Student: The target is an NlpC/P60 domain-containing protein from Treponema: MIWKDIRSFFFRLFLVLSAAVLSAAPSPKDSQRIAFVNNALNYLGTPYRYGGRSAKGMDCSGLVCRNGAEVLKLQMPRRSDAIAEYSKRITDEEIQPGDLLFFNTAGGISHVGIYLGAGKFIHSASDGPRTGVIVSSIQESYWKKTYRFAGSIMKPENIFLAESSVPFFSRTTENCPIHPDIRTNAPSAF

The starting minibinder is: SKMEEFIEYREKYLEAIENGDKKFLEYMKKTIEVEDELLEDATEEEREEMKELYKEVKEREEKVDLSKLTPESPKDLIEAIILQIVGLKELENQ

Co-folded model of the target and the binder:
């Protein structure tokens, strides 16, 4: 496969970098980013499902919501626009793997993905040449055009606040219920 | 052209890993970005040219002296690790 061959040089660099990492442990915050991204990648190939947030099917905000609960123990809002308000707005220069990318695909913030590095992000797409949980690039014309801003949920103070300071927030199911997000169903986003 | 830009950053990456240049991860990330942009509408001829260029990448990477590779910053190392995990996962789903 041409695409398999194209990707092979990154695989060998991983072996080299693994040897280098043995001498330098990542910070707790960096370890959290790795865990968040790795857990999201376990959902690759999950079918798209409007209103879904499980391994049987999920929509774009369902992927983020589920991954945030599993890895970060956050109770996040269910809709992509509410997730954008929930997250800490960051500049494009501040984006790191595990941060969220927000897109306007249907009039207002209507799509969300998890940044992976080098322009790549993982998201659940309802339409287009590939559907379900896939990796796309912000260098693609459609995603470049629809991108609006990024947000972070990775700050240790955010996680600390979510676990210890806001008990009713952490016990409510309305932050991450199964809920149809009609705005994430726009054809161009999916 | 995007093909010329791809060739340029690919070569910068290869030279960086061969010489222990701390910017090797910067060049790797830029190469990936240009590659993704190029592949969106690449012709079959361009895809074949890229395939040939990657044969050289594989050959030269295999000769890299591991003791000379030091990332410029911990942030770059984390991004590189994640990008490799992504690459592995994408290969598994082909």

Tutor: All structures and binding effects here come from model predictions, and experiments might show something different.

Student: What does I78→L do in the binder's fourth helix?

Tutor: It comes out ahead in the prediction. I78 rests against the target's D30 and I34; leucine keeps both and also reaches R33 and P97. The two side chains are the same size, so leucine's branching farther from the backbone probably suits this patch. Elsewhere, binder K75 gains a hydrogen bond to the backbone of target E93, while some packing on target F9, F10 and F11 disappears. L78 is carried forward.

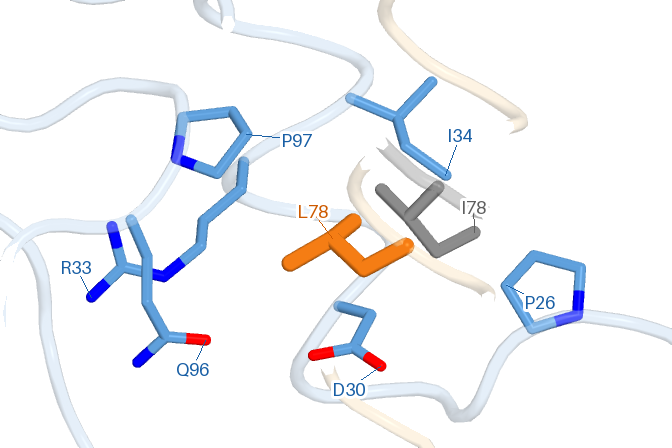
I78→L beside target D30, R33, I34 and P97, with the old side chain gray, the new one orange and target residues blue. The close-ups each come from a single predicted structure, whose polar contacts are dashed; the text goes by what most predictions agree on, which may be fewer bonds.

Student: And L77→F, next door?

Tutor: Computed binding goes down. L77 only grazes target A24, whereas phenylalanine lies against V21. But the binder shifts, and its K75 loses that new hydrogen bond. The ring may need more room than the original pose allows.

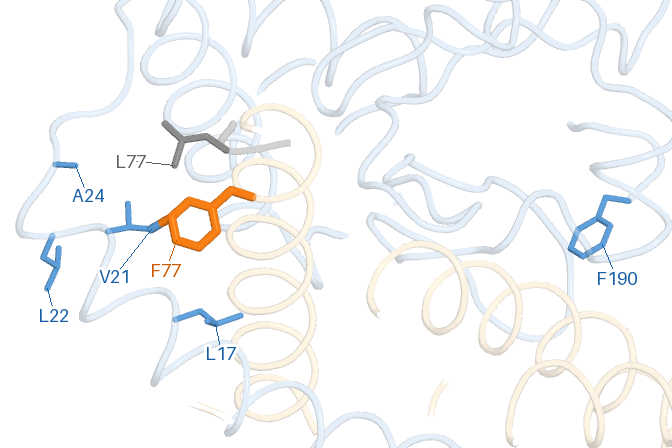
L77→F with target L17, V21 and A24.

Student: What about E79→P in the same helix?

Tutor: It ranks far worse, with no reliable placement of the binder. E79 packs against target P97 and G117 and hydrogen-bonds to the backbone of A118. Proline cannot make that side-chain bond, and it tends to disrupt helices, so it may harm both the contact and the scaffold.

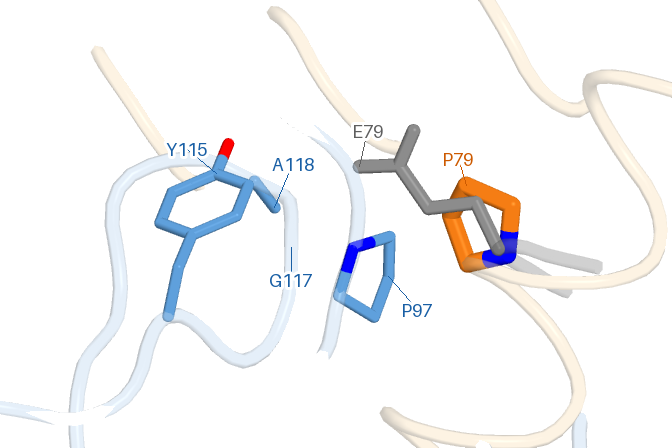
E79→P with target P97, G117 and A118.

Student: How does K89→M fare, farther along that helix?

Tutor: The swap is predicted to diminish binding. K89 lays its carbon chain against target L41 and hydrogen-bonds to N42. Methionine preserves the packing but loses the bond, suggesting that the polar tip matters.

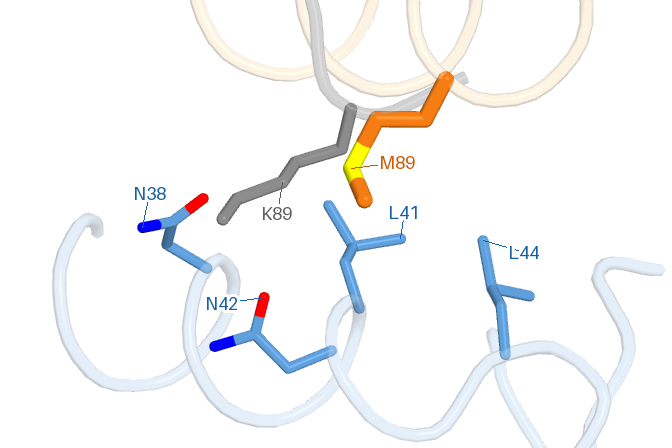
K89→M with target L41 and N42.

Student: What happens with V57→Y in the third helix?

Tutor: It falls behind the best design so far in the prediction. V57 has no lasting target contact, while tyrosine meets target F9. The pose moves, and binder R10, L25 and Y54 pick up contacts too. These gains don't explain the decline, though accommodating the large ring may carry a cost.

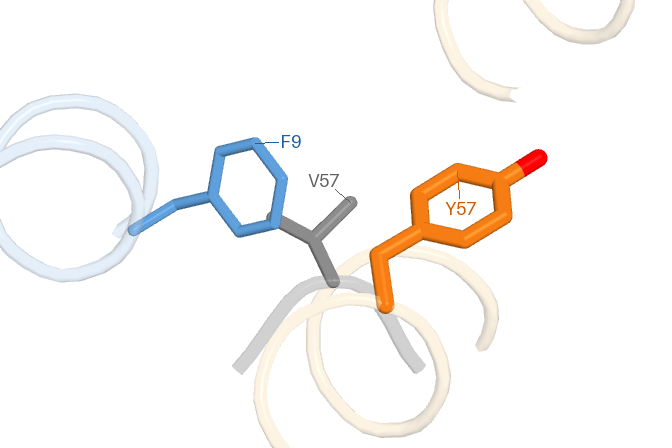
V57→Y near target F9, with the old binder laid onto the new pose.

Student: Suppose Y13→D, L66→I, P74→F and G87→L come together.

Tutor: That variant is predicted to bind far worse, and its position on the target is uncertain. None of the original residues has a steady target contact in the best design so far. Aspartate in the first helix, or added bulk at 74 and 87 in the fourth, might disturb the binder's fold, but no swap can be singled out.

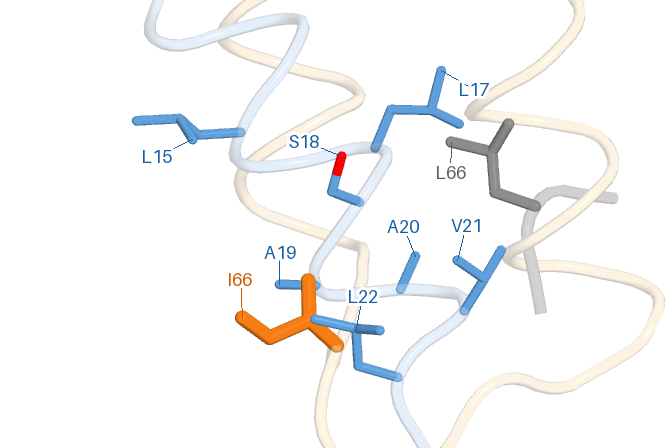
L66→I near target L15, A19 and A20, with the variant laid onto the earlier design's pose.

Student: What does K75→R do in the fourth helix?

Tutor: Computed binding is essentially unchanged. Both residues hydrogen-bond to the backbone of target E93, so either long, positive side chain seems adequate. K75 stays.

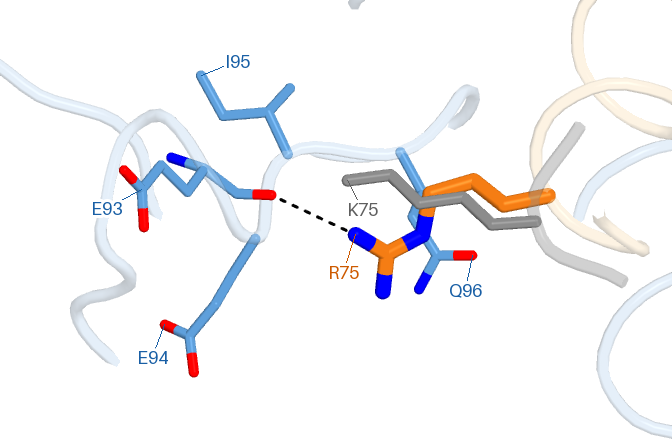
K75→R with target E93 and Q96.

Student: How about R47→V, L69→V, L91→M and N93→A?

Tutor: The variant ranks about the same and is not kept. The original residues touch the target little or not at all. Now V47 in the third helix meets target I2, and loop residue V69 meets V16. In the fourth helix, M91 brushes target F11 and A93 settles against L44. The pose shifts and adds other packing, but binder E79 loses its contact with target G117 and its bond to A118. Gains and losses may cancel.

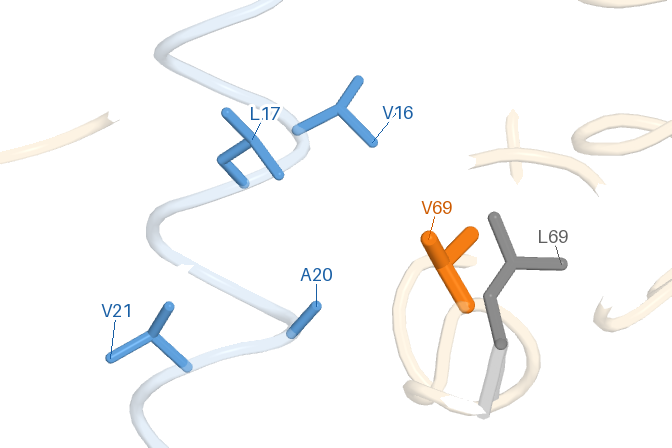
L69→V with target V16, L17 and A20.

Student: And K29→Q in the second helix?

Tutor: Computed binding goes down sharply, and no dependable pose emerges. K29 packs against target A118, while glutamine is shorter and uncharged. Lysine's reach or charge may matter, but that modest contact hardly explains so large a drop.

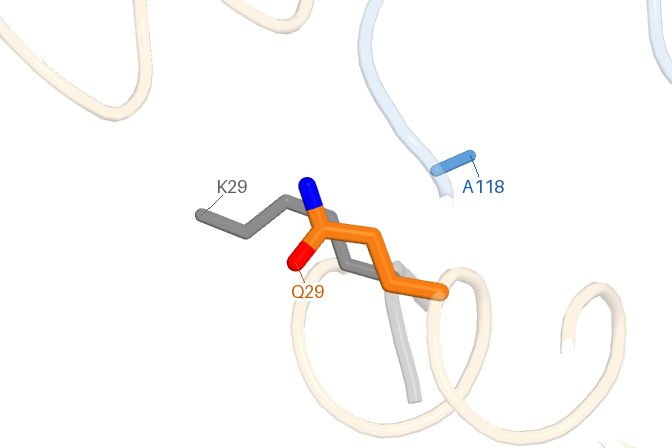
K29→Q beside target A118.

Student: What comes of combining E37→S, P74→L, I81→T and I82→M?

Tutor: This ranks far worse, leaving the binder's placement in doubt. In the second helix, E37 forms a salt bridge with target K144, which serine cannot replace. In the fourth, I82 nestles among target I34, V37, P97 and L116, I81 skims I34, and P74 has no steady contact. Losing the charge pair or reshaping that hydrophobic cluster could each hurt, but their effects aren't separated.

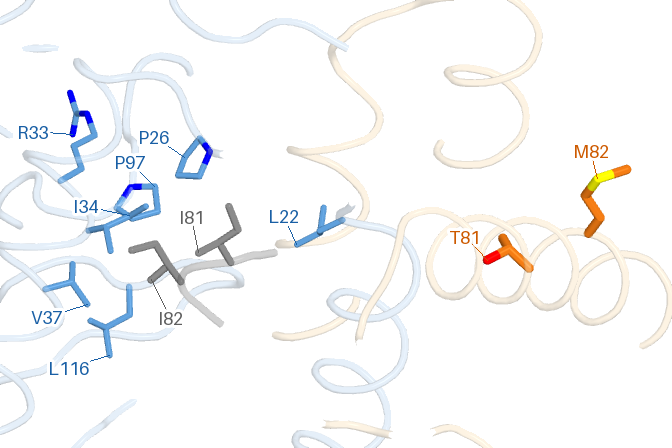
I82→M and I81→T near target I34, V37, P97 and L116, with the variant laid onto the earlier design's pose.

Student: What about L91→F near the binder's end?

Tutor: It is predicted to bind worse. L91 has no persistent target contact, and phenylalanine only just reaches target R7. The ring finds little to pack against, though the contacts offer no clear cause for the loss.

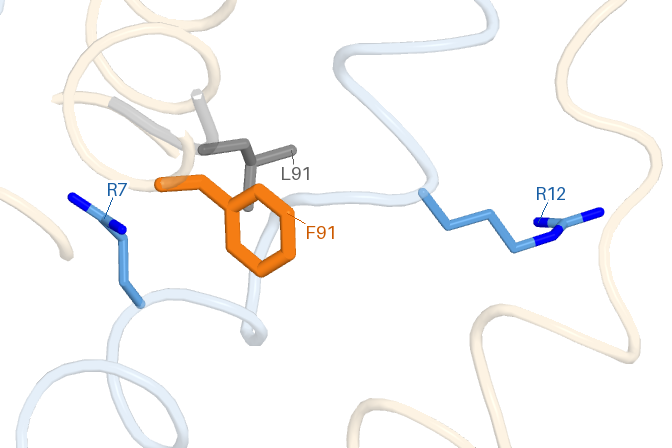
L91→F with target R7 and R12.

Student: How do I32→E, L39→V, E40→H and L78→V do together?

Tutor: They come out far behind in the prediction. In the second helix, I32 packs against target A118, whereas glutamate merely grazes F10. V39 gains target W3, but H40 keeps only the contact with E140, giving up E40's hydrogen bonds to S141. The shorter V78 holds target D30 and I34 but loses R33 and P97.

The pose also shifts: binder E90 gains a salt bridge with target K120, while binder K29, E33 and D36 lose their links to target A118, Q139 and S137, respectively. Loosening the second helix's hold plausibly contributes, but the blame can't be assigned to one swap.

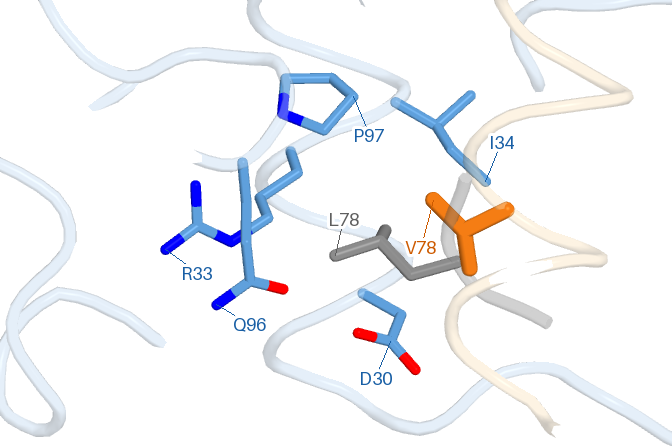
L78→V with target D30, R33, I34 and P97.

Student: And M28→K, E40→I, L88→F and E90→R?

Tutor: The variant ranks much worse, with no trustworthy pose. M28 in the second helix and L88 in the fourth lack steady target contacts, and E90 lightly touches target V135. E40 bonds to both the side chain and backbone of target S141, which isoleucine's side chain cannot do. That makes it a suspect again, although the other swaps, including new positive charges, could also be responsible.

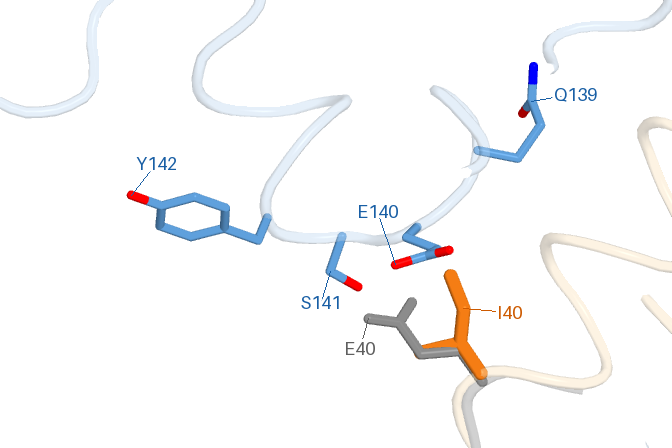
E40→I near target E140 and S141, with the variant laid onto the earlier design's pose.

Student: What does M50→L do in the third helix?

Tutor: The prediction stays about level. Neither residue makes a steady target contact, and both are hydrophobic and similar in size. The best design so far still has only I78→L.

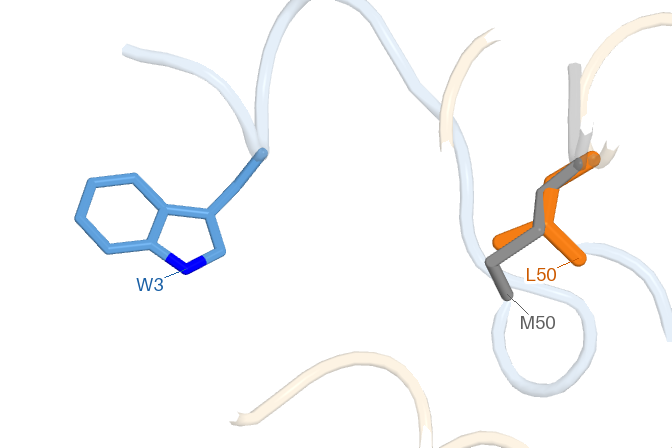
M50→L near target W3.

Student: What about E33→K, M50→L, V57→L and L66→K?

Tutor: Together they are predicted to boost binding, and all are kept. In the second helix, K33 packs against target A118 and Q139 just as glutamate does, despite the reversed charge. L50 still has no steady contact. Unlike V57, L57 reaches target F9 and R12, and K66 in the loop gains target L15, presumably through its carbon chain. Binder V86 loses its contact with target L41.

M50→L is neutral alone, so the other swaps probably account for the gain, though none is isolated. Leucine at 57 may supply reach without tyrosine's bulk.

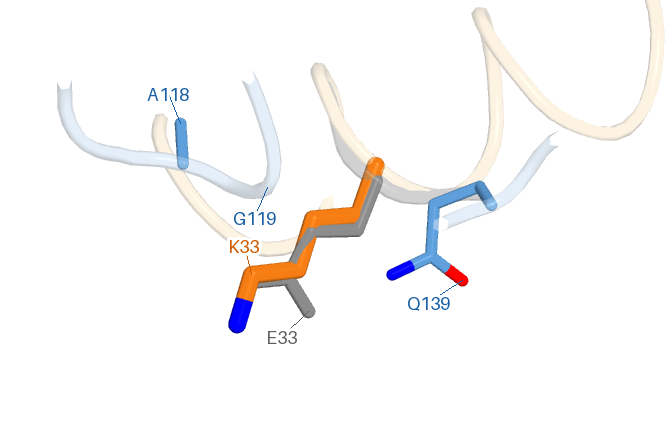
E33→K with target A118, G119 and Q139.

Student: Which design is best overall?

Tutor: The one with E33→K, M50→L, V57→L, L66→K and I78→L, which ranks far better than the start and has a confidently predicted interface: SKMEEFIEYREKYLEAIENGDKKFLEYMKKTIKVEDELLEDATEEEREELKELYKELKEREEKVDKSKLTPESPKDLLEAIILQIVGLKELENQ

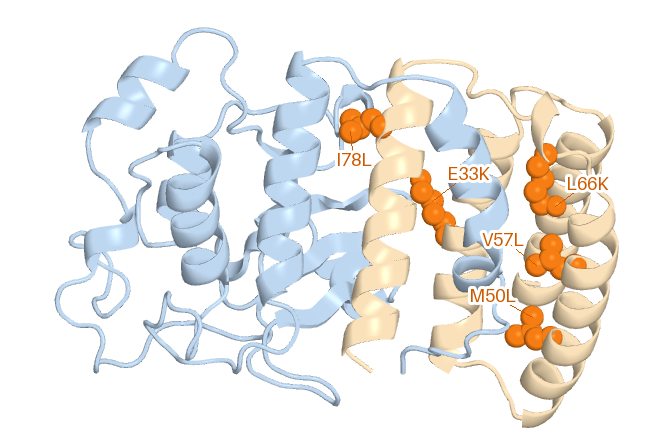
The whole final complex, target pale blue and binder pale orange, with side chains that differ from the start as orange spheres.

Student: So what does this target want from a binder?

Tutor: The predictions favor hydrophobic packing bordered by polar contacts. On the binder's fourth helix, leucine at 78 has the clearest support, reaching target D30, R33, I34 and P97, while I82 sits in the neighboring hydrophobic patch. They also favor E79 by the backbone of target A118, lysine at 89 for target N42, and either lysine or arginine at 75.

On the second helix, they favor keeping K29 against target A118, where binder I32 also packs. Acidic D36, E37 and E40 meet target K120, K144 and S141, respectively, although none is changed alone. Binder M28, I32, Y54 and L57 supply nonpolar surfaces around F9 on the target's hydrophobic N-terminal helix.

The predictions disfavor proline at 79, glutamine at 29, methionine at 89, and the aromatic swaps at 57, 77 and 91. They favor side chains that extend the packing while preserving the pose and its hydrogen bonds.